# A nanobody against a DUF4258 protein

An arginine projects from a helix of the target, a DUF4258 domain-containing protein from Gemmatimonadota, and meets acidic, polar and hydrophobic side chains of the starting nanobody. All structures and binding changes here are computed, not measured in the lab.

Target: MGFSEAKRVVVAALRKGNFEHEARETLAEKNLLAVGDVDASEVAGLVLKTRSEDYGESPHHWDQSVVVHTFTPTVREERWYIKVYFVETDGEDRKAMFISVHRAGD

Starting nanobody: QVKLEESGGGLVQAGGSLRLSCAASGSISSLYIVGWFRQAPGKEREFVADIDLRDGRTYYADSVKGRFTIYRDNYKNTVYLQMNSLKPEDTAVYYCNALSTADLRDYWGQGTQVTVSS

Predicted complex (target, then binder):
């Protein structure tokens, strides 16, 4: 999955409400979407503003067959970190699993 | 500034059809995704469908898949929602929504009422 496709699928999942958050001991402090400090439309906007040079892919820590998509846009002079992967559901819909949604230094 | 104006709502019997229109005006060159949400009384606003203005890719809520079709016209600036096989549970205010690459906020229309009687 390339940058343009990942961007589209994340934005679609956010708009459909088809997303959840990966639970970890410290993750809630680094996931502003999970705690409600930013909403889904704001995160969609951050993803849309991400440039290709601010996008990366890496294997998931717990399951190396899963690709983690990382978006690091700078918006209003703040750098954001957004980490997400997808779980397959039946059909064409993919649930987005957010690992991180935070500003640099959070 | 982007303005979204919905039209085409109304009263229809179950099994009937309606077509909603969303006309966009203003600073529209940065619009990326245009779509529809709906809100029934006492419920939260829910996603219905959207279309990517750059490549035409569409997404639908499971509850409307196969019955609703979203598309844009060849003139641009207008997105349609064709609603077929309408059911009473489709009764809601339908809102046009747009995402822009120029702003972090999305844009909303004023809403158009769709009422499906049994």
């Amino acid at each position: 999955m390339g940058f343009s496709e990942a961007k589209r699928v994340v934005v679609a999942a956010l708009r459909k409400g088809n997303f959840e958050h990966e639970a970890r001991e410290t993750l809630a402090e680094k996931n502003l979407l999970a705690v409600g400090d930013v909403d889904a439309s704001e995160v969609a906007g951050l993803v849309l503003k991400t440039r290709s040079e601010d996008y990366g892919e890496s294997p998931h820590h717990w399951d190396q067959s899963v690709v983690v998509h990382t978006f690091t846009p700078t918006v209003r002079e703040e750098r954001w970190y957004i980490k997400v992967y997808f779980v397959e559901t039946d059909g064409e819909d993919r649930k987005a699993m957010f690992i991180s949604v935070h500003r640099a230094g959070d | 500034q982007v303005k979204l104006e919905e039209s085409g709502g109304g009263l229809v019997q179950a099994g009937g059809s309606l077509r909603l229109s969303c006309a966009a005006s203003g600073s529209i060159s940065s619009l990326y995704i245009v779509g529809w949400f709906r809100q029934a009384p006492g419920k939260e606003r829910e996603f219905v469908a959207d279309i990517d203005l750059r490549d035409g890719r569409t997404y639908y809520a499971d509850s409307v898949k196969g019955r609703f079709t979203i598309y844009r016209d060849n003139y641009k600036n207008t997105v349609y929602l064709q609603m077929n096989s309408l059911k009473p549970e489709d009764t809601a205010v339908y809102y046009c929504n747009a995402l822009s690459t120029a702003d972090l906020r999305d844009y909303w229309g004023q809403g158009t009422q769709v009422t499906v009687s049994s």

Numbering runs sequentially along each chain, without an antibody scheme. Each round changes the baseline, the best nanobody so far.

## CDR2 and the hydrophobic contacts

Round 1. Binder Arg57 pairs with target Glu5 but lies near the like-charged Arg8, while binder Tyr59 rests on target Ala12. What do p.Arg57Asp and p.Tyr59Ile do?

Prediction: The pair is computed to be unfavorable. Asp57 forms a salt bridge with target Arg8, and Ile59 meets target Ala12 and Lys16. These plausible contacts do not explain the loss.

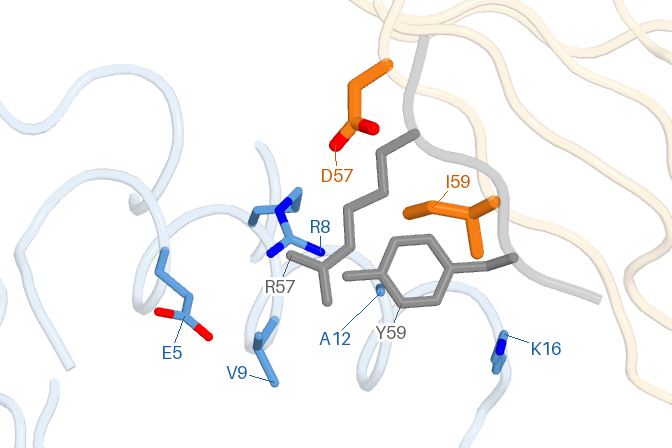
Changes p.Arg57Asp and p.Tyr59Ile near target Glu5, Arg8, Ala12 and Lys16, with old side chains gray, new ones orange and target residues blue. These views use one predicted model apiece and draw its polar contacts as dashes; the text goes by what most predictions agree on, which may be fewer bonds.

Round 2. Binder Tyr32 and Leu99 both touch target Leu48, and Leu99 also reaches target Arg15. How do p.Tyr32Phe and p.Leu99Met fare?

Prediction: A large predicted loss, with no reliable placement of the nanobody. Both changes are conservative, and neither can be singled out.

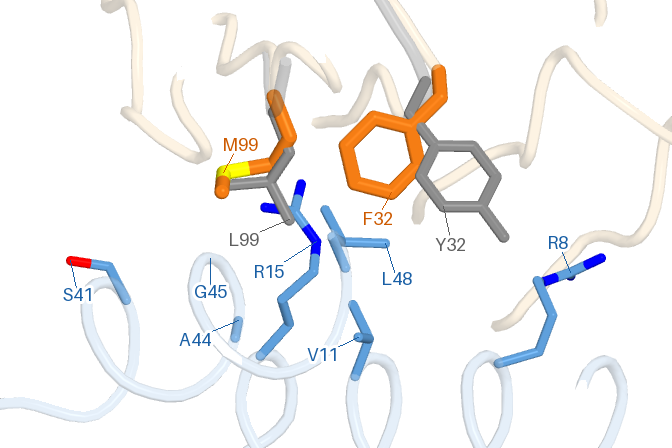
Changes p.Tyr32Phe and p.Leu99Met on the baseline pose, near target Arg15 and Leu48.

Round 3. Binder Tyr32 lies against target Leu48, and the backbone of binder Ala102 hydrogen-bonds to target Lys49. What follows from p.Tyr32Asp with p.Ala102Phe?

Prediction: A predicted loss, and the pose is uncertain. A charge beside leucine may be costly, though the bulky phenylalanine could also contribute.

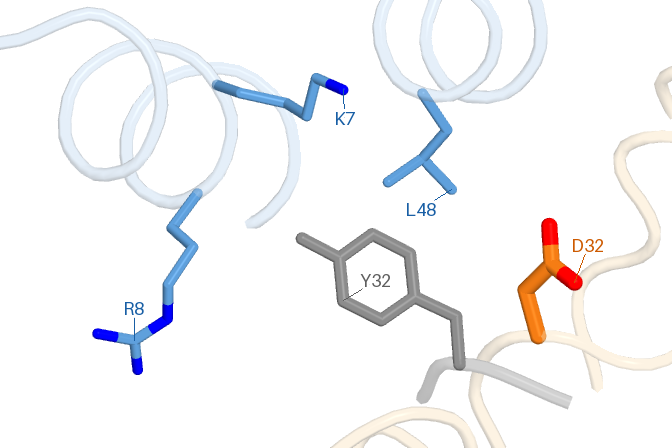
Change p.Tyr32Asp near target Lys7, Arg8 and Leu48.

Round 4. Binder Asp55 forms a salt bridge with target Arg8, and binder Tyr59 covers target Ala12. What about p.Asp55Glu with p.Tyr59Ile?

Prediction: This is computed to be favorable, and both changes enter the baseline. Glu55 only grazes Arg8, while Ile59 spans target Ala12 and Lys16. Elsewhere, binder Leu99 and Asp106 gain contact with target Ser41, and binder Arg57 loses its salt bridge. Better packing may outweigh the lost charge pairs.

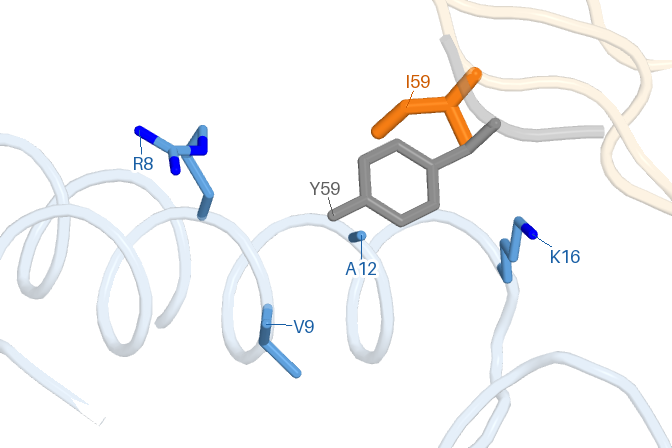
Change p.Tyr59Ile near target Ala12 and Lys16.

Round 5. Binder Asp52 has no consistent partner on the target. What does p.Asp52Tyr do?

Prediction: It is computed to be strongly unfavorable on this baseline. No dependable pose emerges, so the contacts offer no explanation.

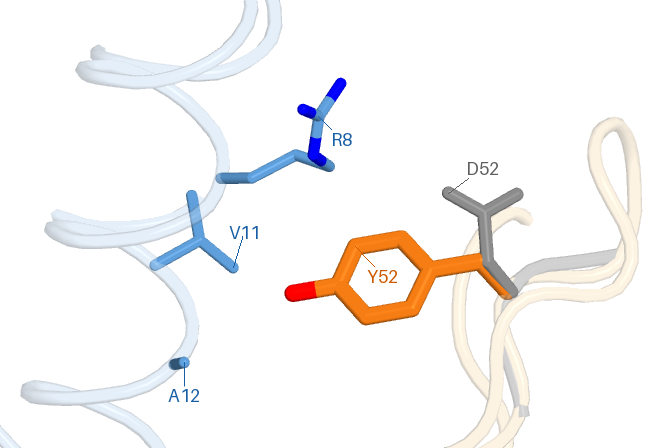
Change p.Asp52Tyr on the baseline pose, near target Arg8, Val11 and Ala12.

Round 6. Binder Asp50 pairs with target Arg15, and binder Ile59 touches target Ala12 and Lys16. How do p.Asp50Trp and p.Ile59Asp fare?

Prediction: A large predicted loss, leaving the pose unsettled. Removing the arginine's countercharge and putting a charge on a nonpolar contact are both likely costs.

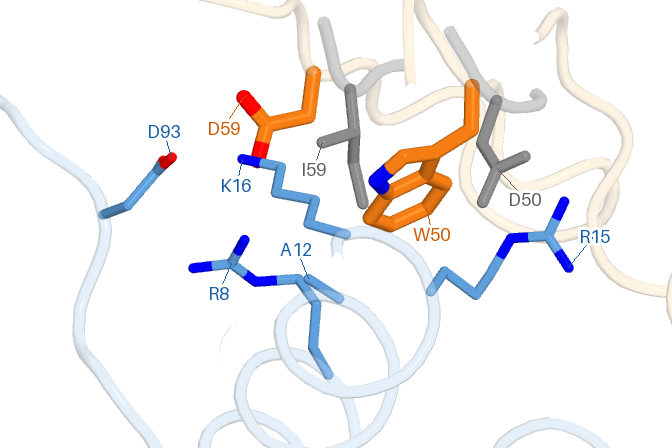
Changes p.Asp50Trp and p.Ile59Asp near target Ala12, Arg15 and Lys16.

## CDR3 and CDR1 along the Ser41–Lys49 helix

Round 7. Binder Leu104 nestles among target Gly45, Leu46, Val75 and Arg76, and binder Asp106 hydrogen-bonds to target Ser41. What comes of p.Leu104Asp with p.Asp106Asn?

Prediction: The pair is computed to be very unfavorable, and the nanobody cannot be placed reliably. Aspartate probably suits this largely nonpolar patch poorly, although Asn106 may share the blame.

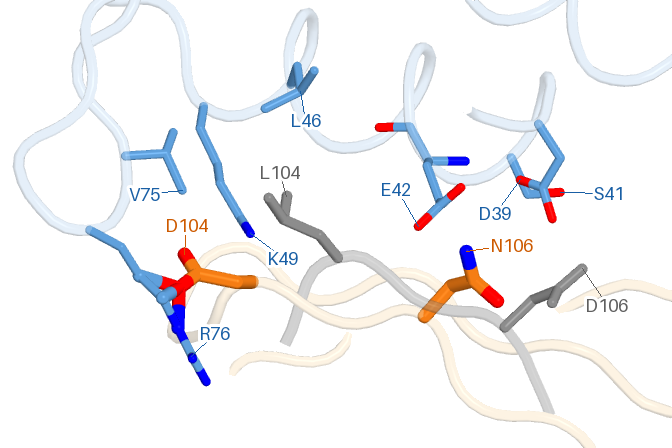
Changes p.Leu104Asp and p.Asp106Asn near target Ser41, Leu46 and Val75.

Round 8. The ring of binder Tyr32 leans on target Leu48. What is the effect of p.Tyr32Met?

Prediction: A predicted gain, so Met32 joins the baseline. It only brushes Leu48, so added contact is not the explanation. A flexible nonpolar chain may simply be easier to accommodate.

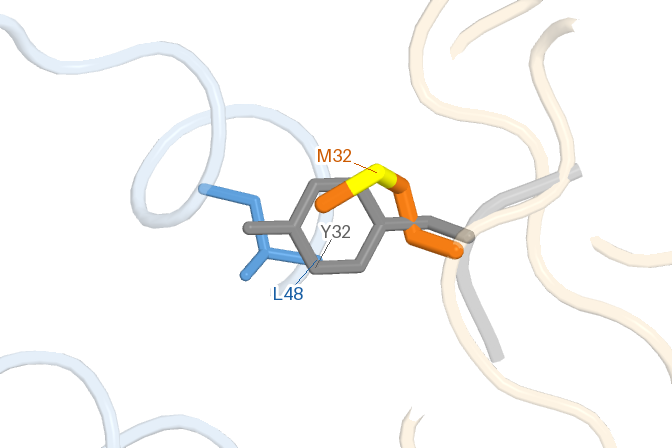
Change p.Tyr32Met beside target Leu48.

## Around target Arg8 and Arg15

Round 9. Binder Arg57 now lies against target Arg8, and binder Ile59 against target Ala12. What happens with p.Arg57Asp and p.Ile59Tyr?

Prediction: A large predicted loss. Asp57 pairs with Arg8 and Tyr59 still touches Ala12, but binder Phe37 leaves target Arg15, and binder Tyr60 loses its backbone hydrogen bond to target Lys16. Those framework contacts may matter more than the new salt bridge.

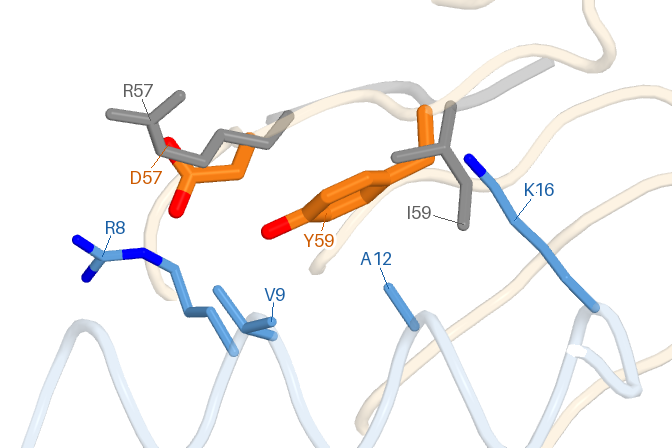
Changes p.Arg57Asp and p.Ile59Tyr near target Arg8, Ala12 and Lys16.

Round 10. Binder Asp50 and Asn97 hold target Arg15 by a salt bridge and a hydrogen bond, respectively. What do p.Asp50Gln and p.Asn97Tyr do?

Prediction: They are computed to be strongly unfavorable, with no trustworthy pose. Glutamine lacks the charge and tyrosine is much larger than asparagine, so either could disrupt the arginine's cradle.

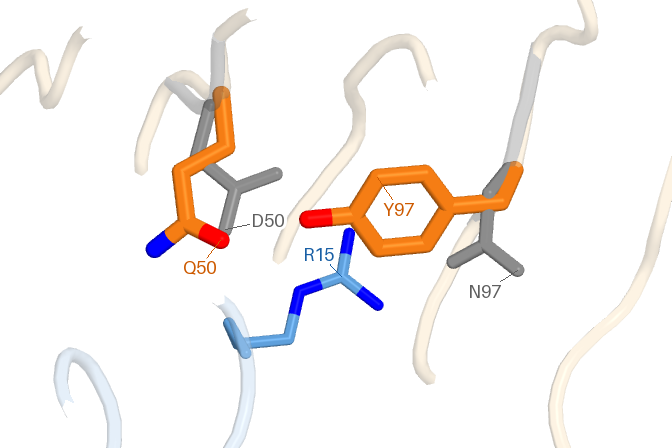
Changes p.Asp50Gln and p.Asn97Tyr on the baseline pose, around target Arg15.

Round 11. Binder Asp50 balances the charge of target Arg15, while binder Leu99 now sits on target Ser41 and Ala44. How about p.Asp50Phe with p.Leu99Ile?

Prediction: A large predicted loss, and the docking is unclear. Losing the salt bridge is a plausible cause, but isoleucine's different branching could also matter.

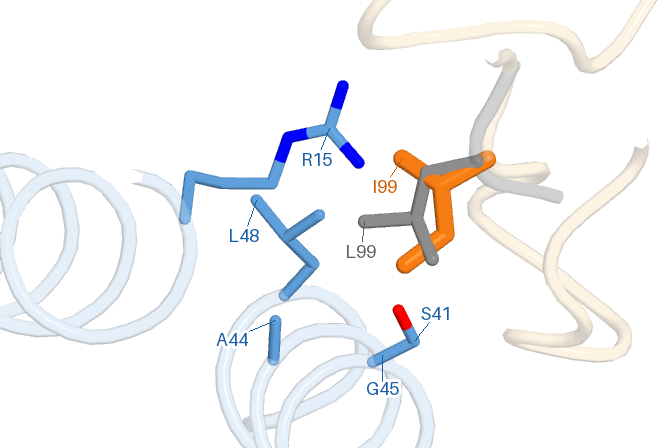
Change p.Leu99Ile on the baseline pose, near target Arg15, Ser41 and Ala44.

Round 12. Binder Asp52 lacks a steady contact, and binder Arg57 presses against target Arg8. What results from p.Asp52Tyr with p.Arg57Tyr?

Prediction: The pair is computed to be favorable and is carried forward. Tyr57 lies against Arg8, probably relieving charge repulsion, and Tyr52 skims target Arg8, Val11, Ala12 and Leu48. Since Tyr52 alone was a predicted loss in round 5, its effect seems to depend on context, perhaps binder Tyr57 or Met32.

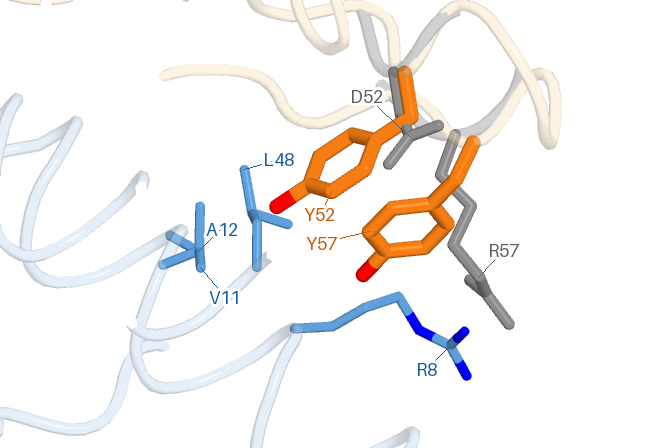
Changes p.Asp52Tyr and p.Arg57Tyr near target Arg8, Val11, Ala12 and Leu48.

## The Leu48 surface and the neighboring loops

Round 13. Binder Met32 lightly touches target Leu48, and binder Glu55 has no regular partner. What do the reversions p.Met32Tyr and p.Glu55Asp bring?

Prediction: A large predicted loss, without a well-defined pose. This agrees with the preference for methionine in round 8, though Asp55 is not tested separately.

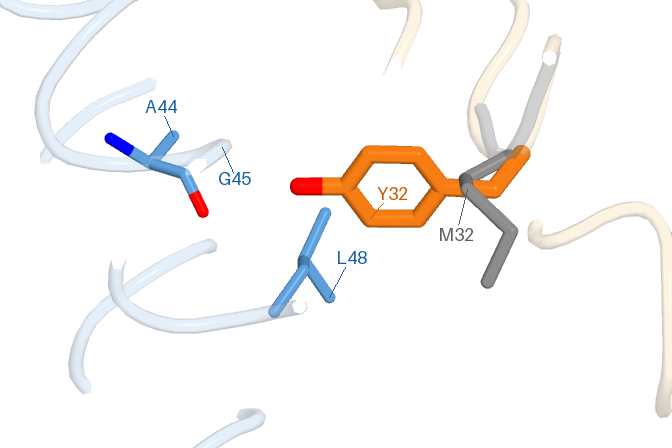
Change p.Met32Tyr on the baseline pose, near target Ala44, Gly45 and Leu48.

Round 14. Binder Thr101 contacts target Leu48 and Lys49. How does p.Thr101Ile fare?

Prediction: It is computed to be about neutral, and the baseline keeps threonine. Isoleucine touches the same residues, suggesting that the hydroxyl is dispensable.

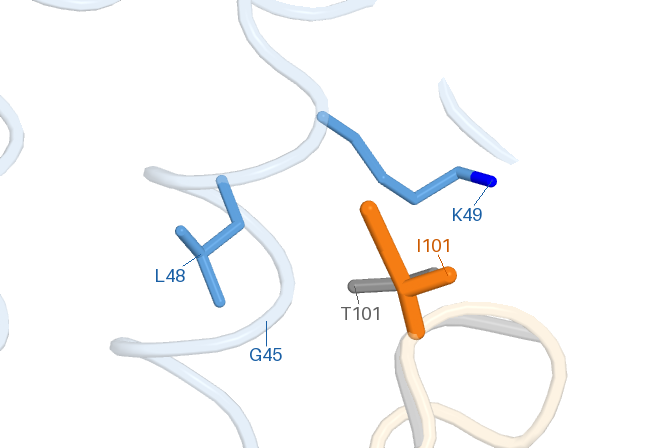
Change p.Thr101Ile near target Leu48 and Lys49.

Round 15. Binder Ile33 rests on target Leu48, while binder Glu55 makes no lasting contact. What follows from p.Ile33Phe and p.Glu55Thr?

Prediction: They are computed to be very unfavorable, and the placement is doubtful. The ring may crowd the interface, though an effect of Thr55 cannot be excluded.

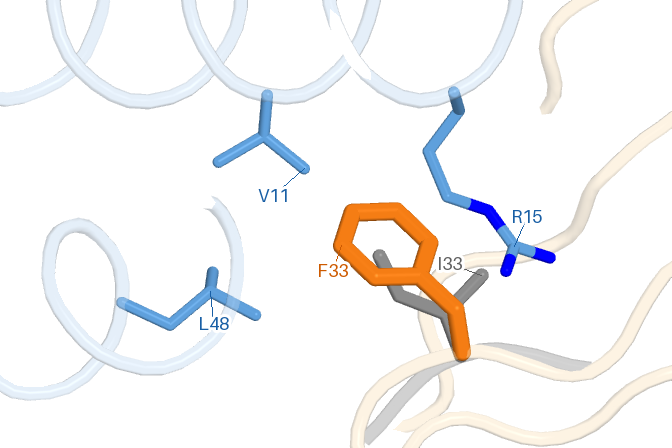
Change p.Ile33Phe on the baseline pose, near target Val11, Arg15 and Leu48.

Round 16. Binder Gly35 just reaches target Arg15, and binder Leu104 covers target Gly45, Leu46 and Val75. What about p.Gly35Asp with p.Leu104Arg?

Prediction: A large predicted loss, with no credible pose. Aspartate might attract Arg15 but may not fit where glycine sits, and Arg104 would bring charge to a hydrophobic patch.

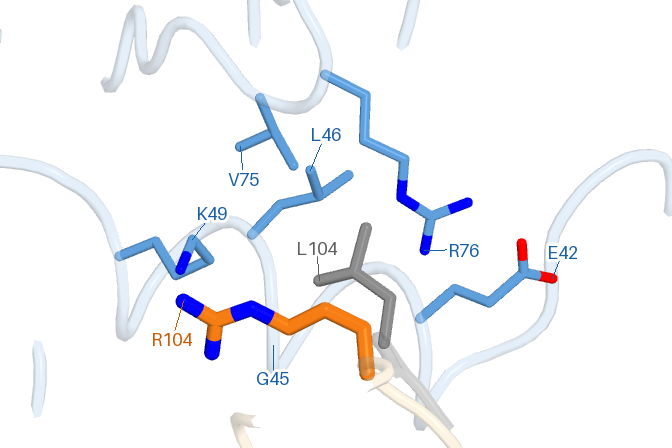
Change p.Leu104Arg on the baseline pose, near target Gly45, Leu46 and Val75.

Round 17. Binder Tyr52 grazes target Arg8, Val11, Ala12 and Leu48, and binder Glu55 has no fixed partner. What do p.Tyr52Asp and p.Glu55Asn do?

Prediction: The pair is computed to be strongly unfavorable, and the pose becomes uncertain. Tyr52 may now contribute more than its light contacts suggest, or Asn55 may disturb the loop.

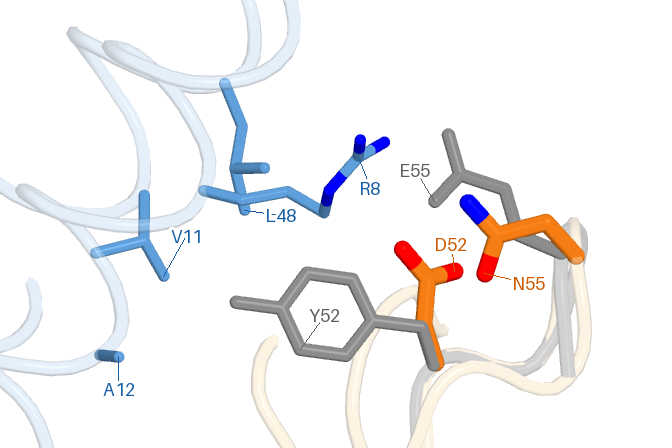
Changes p.Tyr52Asp and p.Glu55Asn on the baseline pose, near target Arg8, Val11 and Ala12.

Round 18. Binder Leu99 fits against target Ser41 and Ala44. What is the effect of p.Leu99Trp?

Prediction: A large predicted loss. Trp99 hydrogen-bonds to the backbone of target Ser41 and touches target Gly45 and Leu48. Further contacts appear elsewhere, though binder Thr101 parts from Leu48. The contacts do not readily explain the loss, but the large ring may strain the fit.

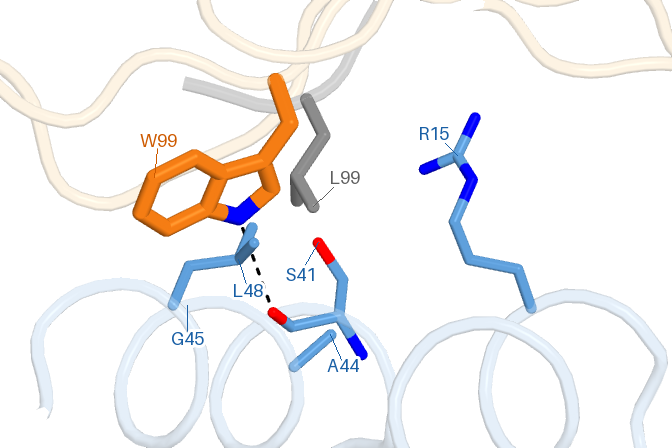
Change p.Leu99Trp near target Ser41, Gly45 and Leu48.

Round 19. Binder Ile59 meets target Ala12, and binder Leu99 meets target Ser41 and Ala44. How do p.Ile59Val and p.Leu99Glu fare?

Prediction: They are computed to be very unfavorable, leaving no reliable pose. Burying glutamate is probably costly, and the shorter valine may also pack less well.

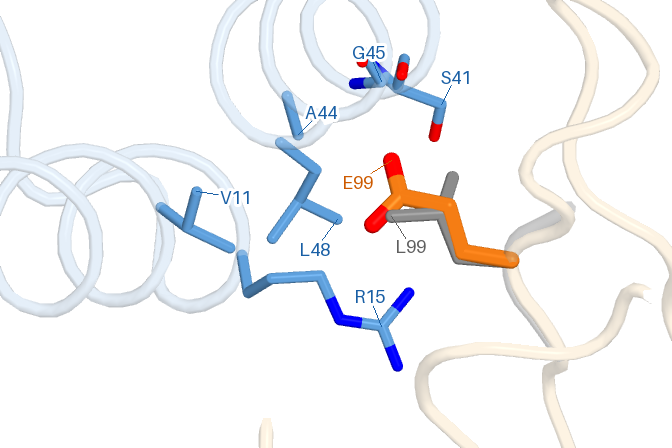
Change p.Leu99Glu on the baseline pose, near target Arg15, Ser41 and Ala44.

## The whole interface

The best design is that of round 12, a large predicted gain over the start with a confidently modelled interface. It carries p.Tyr32Met, p.Asp52Tyr, p.Asp55Glu, p.Arg57Tyr and p.Tyr59Ile.

Final nanobody: QVKLEESGGGLVQAGGSLRLSCAASGSISSLMIVGWFRQAPGKEREFVADIYLREGYTIYADSVKGRFTIYRDNYKNTVYLQMNSLKPEDTAVYYCNALSTADLRDYWGQGTQVTVSS

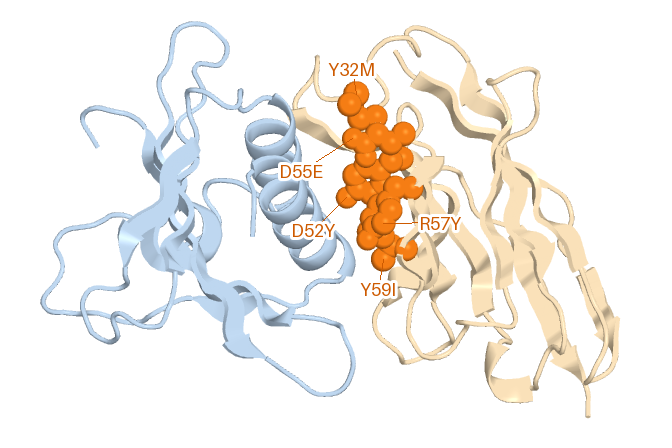
The final complex, with the target pale blue, the binder pale orange and side chains that differ from the start as orange spheres.

The predictions favor a binder that surrounds target Arg15 with an acid at position 50, a small hydrogen-bonding partner at 97 and an aromatic ring at 37. They also favor keeping binder Leu104 on target Gly45, Leu46 and Val75, binder Ile33 on target Leu48, and binder Leu99 and Asp106 by target Ser41. Most of this rests on modelled contacts and paired changes, so individual contributions remain inferences.

Nearby, the preferred binder has isoleucine at 59 over target Ala12, flexible methionine at 32, and tyrosines together at 52 and 57 by target Arg8. Position 101 accepts threonine or isoleucine. The predictions argue against removing the Arg15 salt bridge, placing charges on nonpolar contacts or adding large rings at 33 or 99, and a salt bridge to Arg8 does not by itself make a better design.